Mutating a minibinder against a cupredoxin domain protein

The target is a cupredoxin domain-containing protein from Sphingomonadales, and the binder is a helical protein of 75 residues.

Target sequence: MRKFTLLAALAAVVGPAQAQDPWAGAQIVQVRLSSFDFDPHDIVLPAGRPMVLRLHNASGGGHNFAARDFFRAAQVRPADQVKVVNGAVEVRGGTTVDVALVPAAGRYRLRCTHTFHTALGMSGSILVR

Starting binder: GEEEEAEEDEEEFRAFAAEIYSLMREEGFSLREFRELAQRNYRKIRARPPDPDEEEVIEELEEVFRALDILERLA

This is the structural model for those sequences.
């Protein structure tokens, strides 16, 4: 009796969605914008890992997430690059904006650049390690 | 002269106070709540060693306090 050993070529099953989309299943880090605060105030992110920065404005007024050096050093998903204007992401009241990126190691300043918002306490920090 | 300068200063104060009022309304704060917020941040900054990078923030807060004084007189 001949044993047919089918060498199943493990043809690489087309990889899971994660292999085709580096942000598939990526960690979501939520930052809540409010009047006049970032929560968390001090953000800690893992260096070099794809992640989604989820910016939720829980207030009725407009706010932004301004962190020029952070966004400049990060690899921002091409589709989300349009959301970063002059180093800031604008978030209308009651809305959420997602920015997928790979953050670079470093310490970065965070503030809201709307008139008086930094002065009223809307600032923070980002530590990527 | 001085009369024209005083009228321009009054108009500038009114426009400035209107800007603060608009911000306060947009964010849903009462005058008391907004002053308390500004005072809390001012105390935090002043409790730290002097920092030239925060000098502009201190100046803006002092302007906010002046605007709130105007708004409270009008209320």
């Amino acid at each position: 009796m001949r044993k047919f050993t089918l060498l199943a070529a493990l043809a690489a099953v087309v990889g899971p969605a994660q292999a085709q989309d580096p942000w598939a299943g990526a960690q979501i880090v939520q930052v809540r914008l409010s009047s006049f605060d970032f929560d968390p105030h001090d953000i800690v992110l893992p260096a070099g890992r794809p992640m989604v920065l989820r910016l939720h404005n829980a207030s009725g007024g407009g706010h932004n997430f301004a962190a020029r050096d952070f966004f400049r050093a990060a690899q921002v998903r091409p589709a989300d690059q349009v959301k970063v204007v002059n180093g800031a992401v604008e978030v209308r009241g009651g809305t959420t904006v997602d920015v997928a990126l790979v953050p670079a190691a470093g310490r970065y300043r965070l503030r809201c650049t709307h008139t008086f918002h930094t002065a009223l306490g809307m600032s923070g920090s980002i530590l990527v390690r | 002269g001085e009369e024209e300068e005083a009228e321009e200063d009054e108009e500038e104060f009114r426009a400035f106070a209107a800007e603060i009022y608009s911000l306060m309304r947009e964010e849903g704060f009462s005058l008391r709540e907004f002053r308390e917020l500004a005072q809390r941040n001012y105390r935090k900054i002043r409790a730290r060693p002097p920092d030239p990078d925060e000098e502009e923030v201190i100046e803006e807060l002092e302007e906010v306090f002046r605007a709130l004084d105007i708004l409270e007189r009008l209320a």

The target's site includes loop residues S35, F36 and F116, a short helix from H117 to L120, and R109 on a strand. All structures and outcomes here are computed, with none measured at the bench. Each variant is compared with the working design, the best one so far.

1. The binder changes A to E at position 17 and I to L at position 20, both in helix 1. A17 has no steady target contact, while I20 rests against the target's F116. The pair is predicted to stabilize binding and is kept. E17 makes no lasting contact and L20 still meets F116. Elsewhere, binder D51 gains a salt bridge to target R109. Leucine may suit the helix better, but neither mutation can be credited alone.

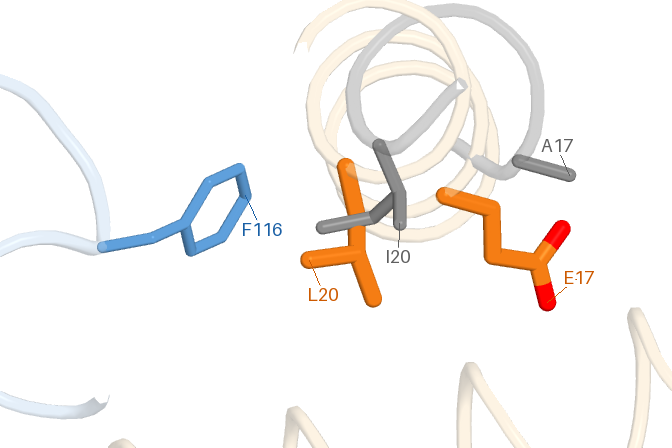
I to L at position 20 and A to E at position 17 near target F116, with old side chains gray, new ones orange and target residues blue. Dashes in these pictures mark polar contacts in a single prediction; only those that persist from model to model count as bonds in the text.

2. Helix 3 takes E to M at position 60, where the glutamate touches target A119. This strengthens predicted binding and carries forward. M60 reaches both A119 and F116, and a flexible, nonpolar side chain probably suits this greasy patch better than a charge.

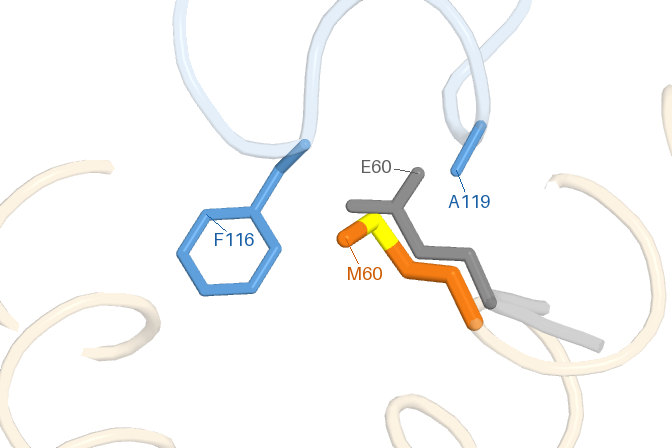
E to M at position 60, with target F116 and A119.

3. Next come E to H at position 27 and D to E at position 53. Binder E27 hydrogen-bonds to target S35 and touches F36, while D53 forms a salt bridge with R109. The variant is expected to bind far less tightly. Both bonds survive, and H27 adds contacts with target G61 and H63, so the contacts do not explain the drop.

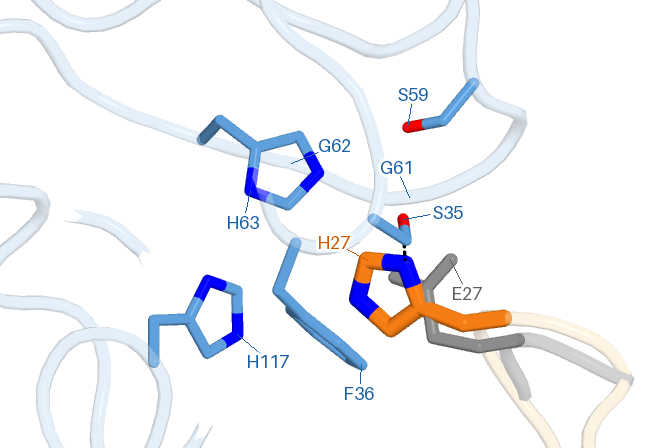
E to H at position 27, with target S35, F36, G61 and H63.

4. This variant combines E to I at position 19 with E to H at position 27. Binder E19 lies against target T115 and F116, and E27 bonds to S35. The computed effect is strongly destabilizing. I19 keeps the same neighbors, and H27 again spreads onto the target's loops. Histidine is a suspect, though it is not tested alone.

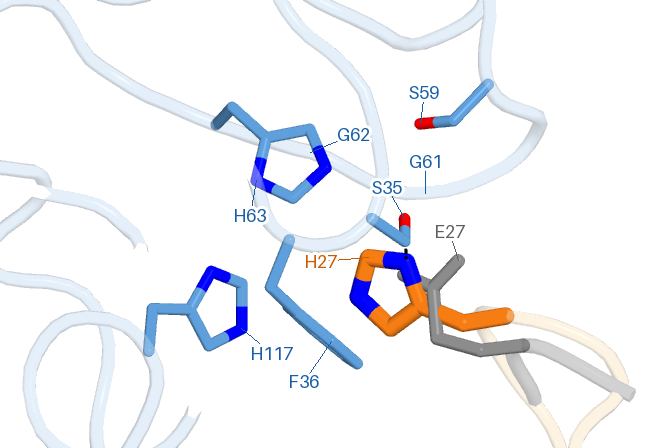
E to H at position 27, beside target S35, F36, G61 and H63.

5. Helix 2 receives F to L at position 34 and L to K at position 37. Both original residues touch target F36, and F34 also meets L120. Predicted binding weakens sharply. L34 only grazes those partners, while K37 remains against F36. A smaller side chain and a new charge plausibly spoil this hydrophobic cluster.

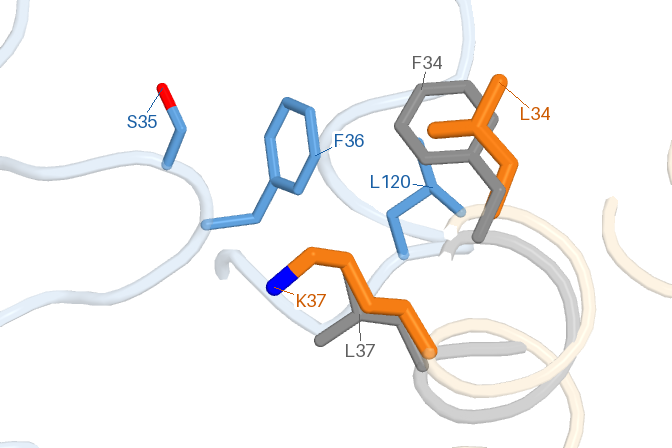
F to L at position 34 and L to K at position 37, with target F36 and L120.

6. The mutations are E to D at position 27 and L to N at position 61. Binder E27 bonds to target S35, and L61 sits on A119. Modelled affinity falls a long way. D27 keeps the S35 bond and adds bonds to the backbone of target G60 and G61. N61 bonds to the backbone of A119, but binder M60 loses F116. The extra hydrogen bonds may not repay the lost nonpolar packing.

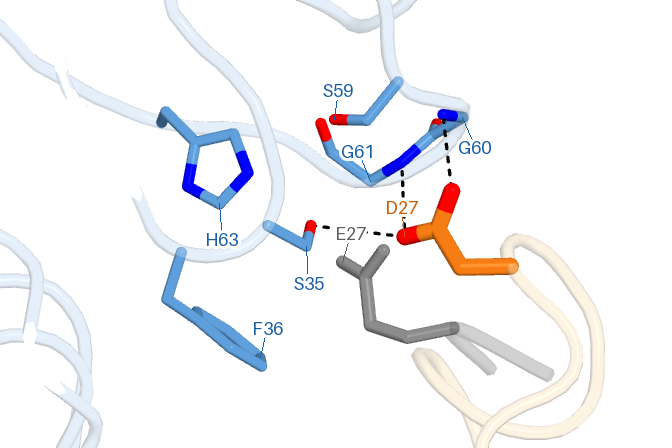
E to D at position 27, with target S35, G60 and G61.

7. D to E at position 53 now comes alone, replacing the aspartate paired with target R109. It is predicted to be roughly neutral, and the working design stays. The binder shifts: E53 touches R109 without the salt bridge, and its backbone bonds to target R111. Binder E27 loses its S35 bond while K44 gains a salt bridge to target D37, so gains and losses may cancel.

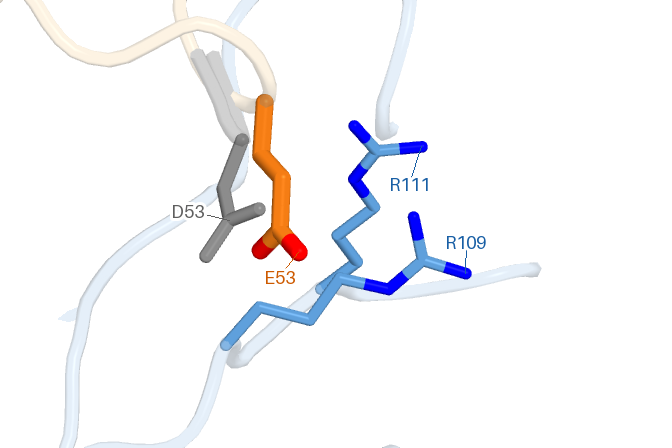
D to E at position 53, with target R109 and R111 and the old binder overlaid on the new pose.

8. N to T at position 41 joins D to E at position 53. Binder N41, in helix 2, bonds to the backbone of target T118 and A119, while D53 pairs with R109. Predicted binding strengthens, and both mutations are kept. T41 bonds to the backbone of A119 and G121, E53 holds the salt bridge, and binder L37 gains contact with L120. Since E53 alone changes little, threonine probably drives the gain, perhaps by fitting closer to the target's short helix.

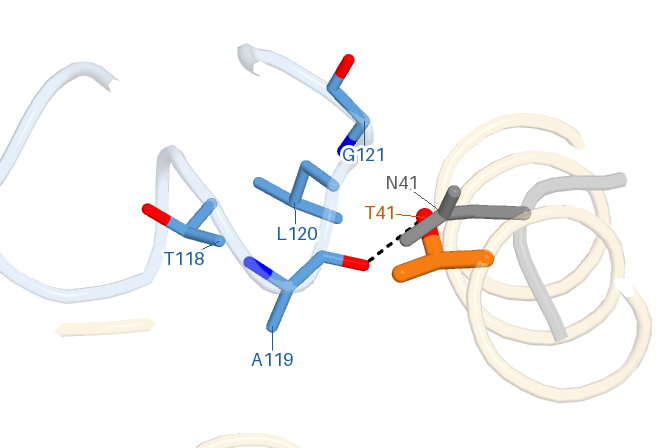
N to T at position 41, with target T118, A119, L120 and G121.

9. L to K at position 37 replaces a binder leucine nestled against target F36 and L120. The variant is expected to bind less tightly. K37 reaches both partners, but its charge is probably unwelcome between two hydrophobic side chains.

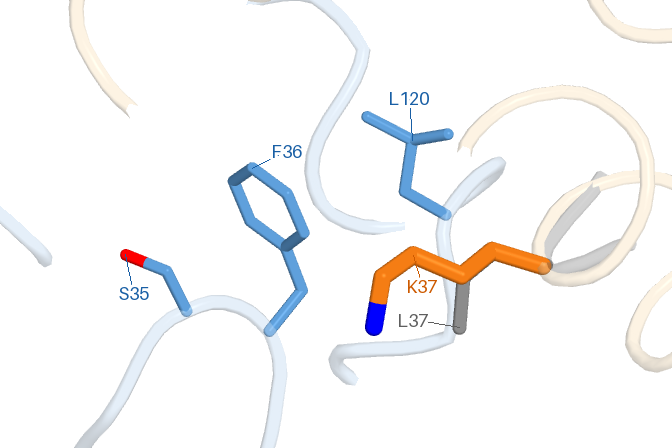
L to K at position 37, with target F36 and L120.

10. Helix 1 takes F to N at position 16, whose ring leans on target F116. The prediction is destabilizing. N16 still touches F116, while binder L23 trades F116 for H117. A small amide is likely a poor substitute for an aromatic surface.

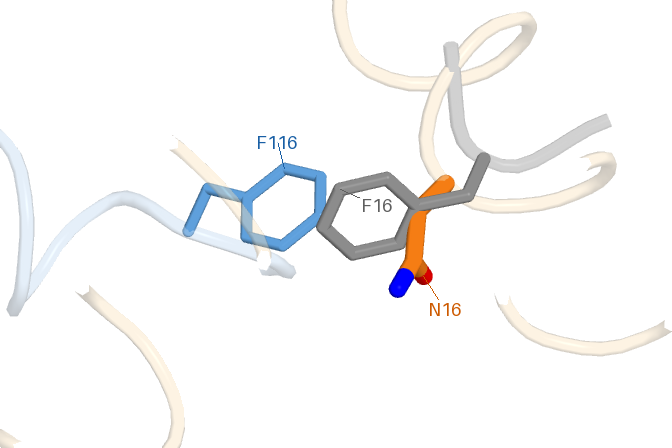
F to N at position 16, with target F116.

11. The binder changes K to T at position 44 and E to Y at position 56. K44 just brushes target H41, and E56 has no lasting contact. Computed binding is about the same, and neither is kept. T44 has no steady partner, while Y56 lies against target R111 and hydrogen-bonds to it. This contact may add little, or the other mutation may offset it.

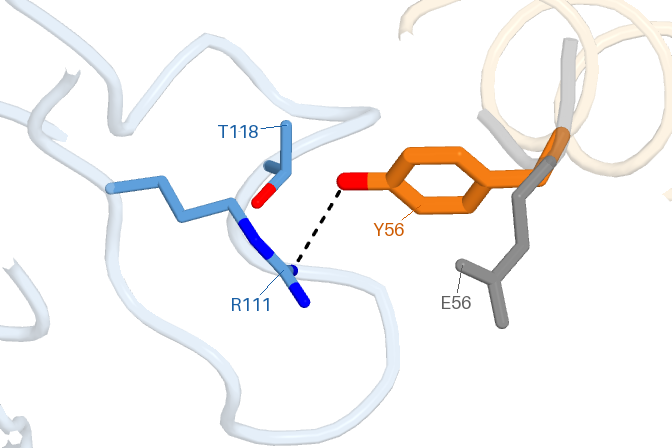
E to Y at position 56, with target R111 and T118.

12. F to L at position 13 accompanies E to H at position 27. Binder F13 has no steady target contact, and E27 bonds to target S35. The variant is expected to bind much more weakly. L13 also stays off the target, while H27 keeps the bond and adds F36 and G61. Suspicion falls on histidine again, although losing F13 could disturb the binder's own fold.

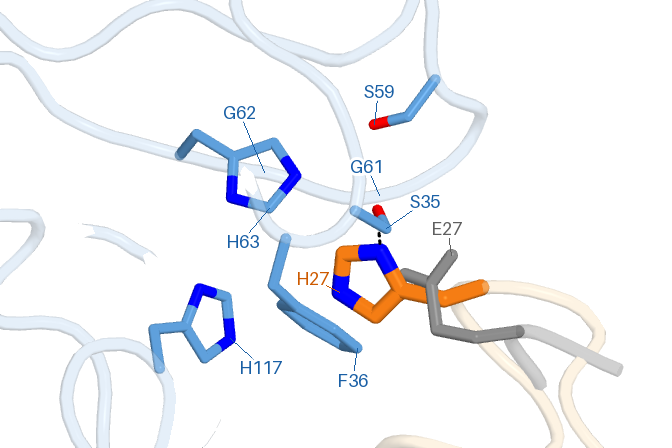
E to H at position 27, with target S35, F36 and G61.

13. E to H at position 27 is paired with L to K at position 37. Binder E27 bonds to target S35, and L37 touches F36 and L120. The predicted effect is destabilizing. H27 touches F36 without bonding to S35, K37 retains only L120, and binder F29 moves from S35 and F36 to L120. Lysine alone is already unfavorable, so histidine's share is unclear.

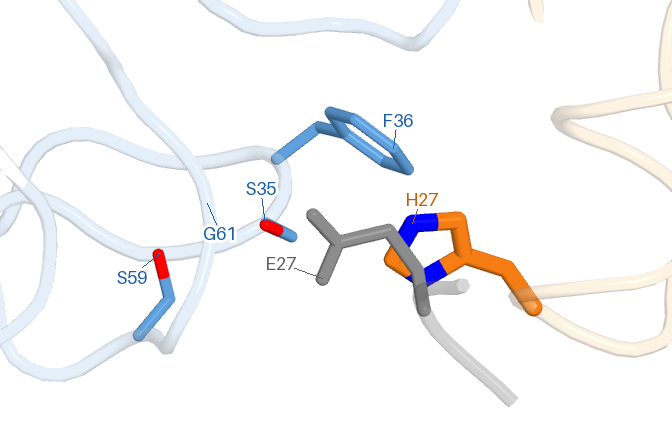
E to H at position 27, near target S35 and F36.

14. Helix 1 receives E to I at position 19 and L to I at position 23. E19 touches target T115 and F116, while L23 spans F36 and F116. Modelled binding weakens greatly. Both isoleucines keep those partners, leaving no obvious cause in the contacts. Their branching near the backbone may strain the helix or its fit.

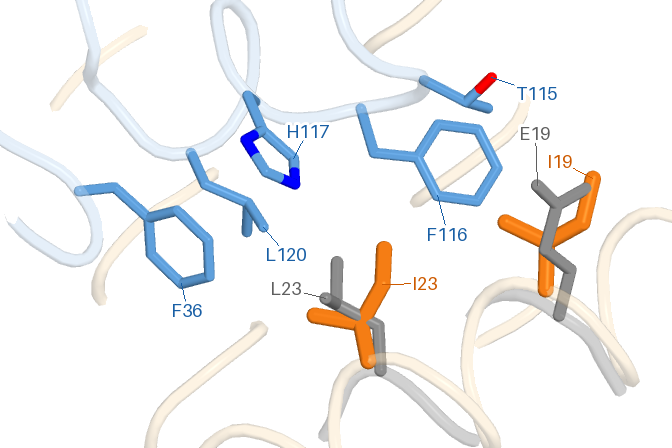
E to I at position 19 and L to I at position 23, with target F36, T115 and F116.

15. E to H at position 27 comes with M to D at position 60. Binder E27 bonds to target S35, and M60 covers F116. Expected affinity is far lower. H27 keeps the bond, but D60 hardly reaches F116 or A119. A short, charged residue probably suits this patch poorly, consistent with variant 2, though histidine may contribute.

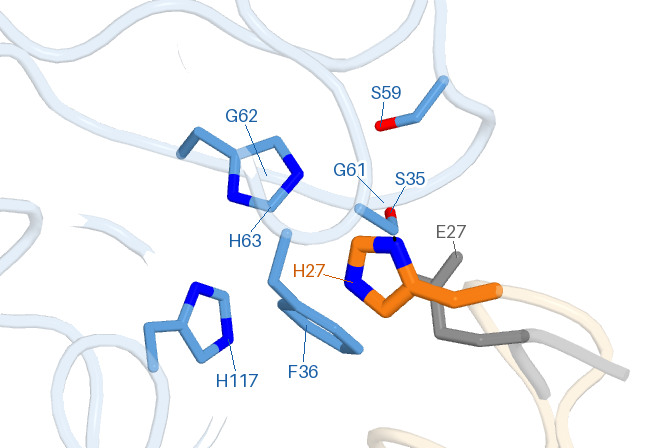
E to H at position 27, among target S35, F36, G61 and H63.

16. The mutations are L to I at position 23 and M to D at position 60. Both original residues touch target F116, and L23 also meets F36. The computed result is strongly destabilizing. I23 retains only F36, and D60 makes scant contact. Binder E63 now touches F116, but likely cannot replace two nonpolar partners.

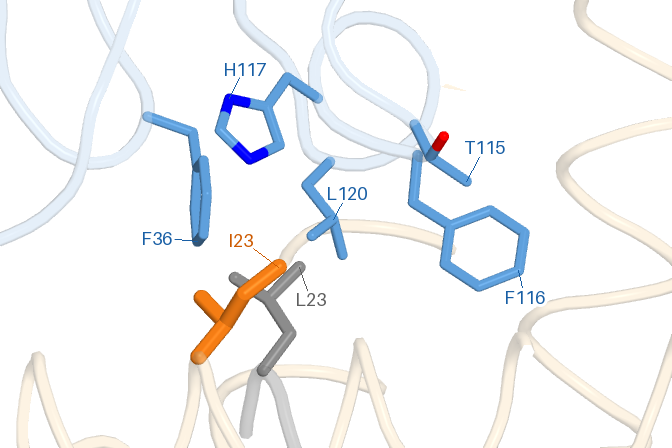
L to I at position 23, with target F36 and F116.

The best design overall is variant 8, which carries E17, L20, T41, E53 and M60. It is predicted to bind far better than the start, with a confidently modelled interface.

Final binder: GEEEEAEEDEEEFRAFEAELYSLMREEGFSLREFRELAQRTYRKIRARPPDPEEEEVIEMLEEVFRALDILERLA

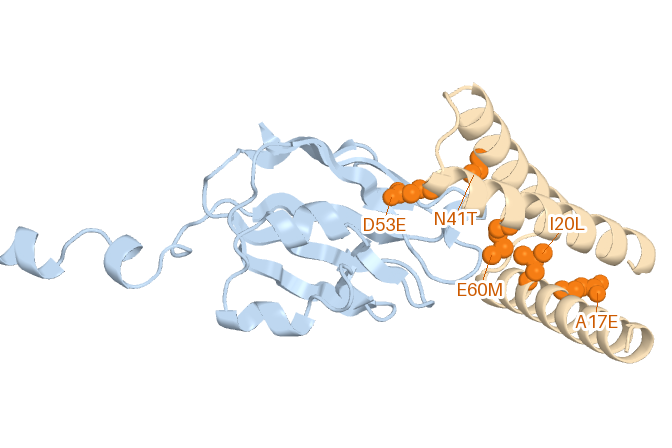
The final complex, with the target pale blue, the binder pale orange and side chains that differ from the start as orange spheres.

The predictions favor a binder that covers the target's exposed hydrophobic residues. Binder F16, L20, L23, M60 and V64 surround target F116, while L23, F29, F34 and L37 cover F36, with the last two also reaching L120. Single mutations support an aromatic ring at 16, leucine over lysine at 37 and methionine over glutamate at 60.

Among the binder's polar contacts, the predictions favor threonine at 41 against the target's backbone and glutamate at 27 beside S35. Acidic residues at 51 and 53 complement target R109, with either aspartate or glutamate tolerated at 53.

They disfavor charged or small polar side chains on the hydrophobic patches. Histidine or aspartate at 27, isoleucine at 19 or 23, leucine at 34, aspartate at 60 and asparagine at 61 also look best avoided, though each appears only alongside another mutation.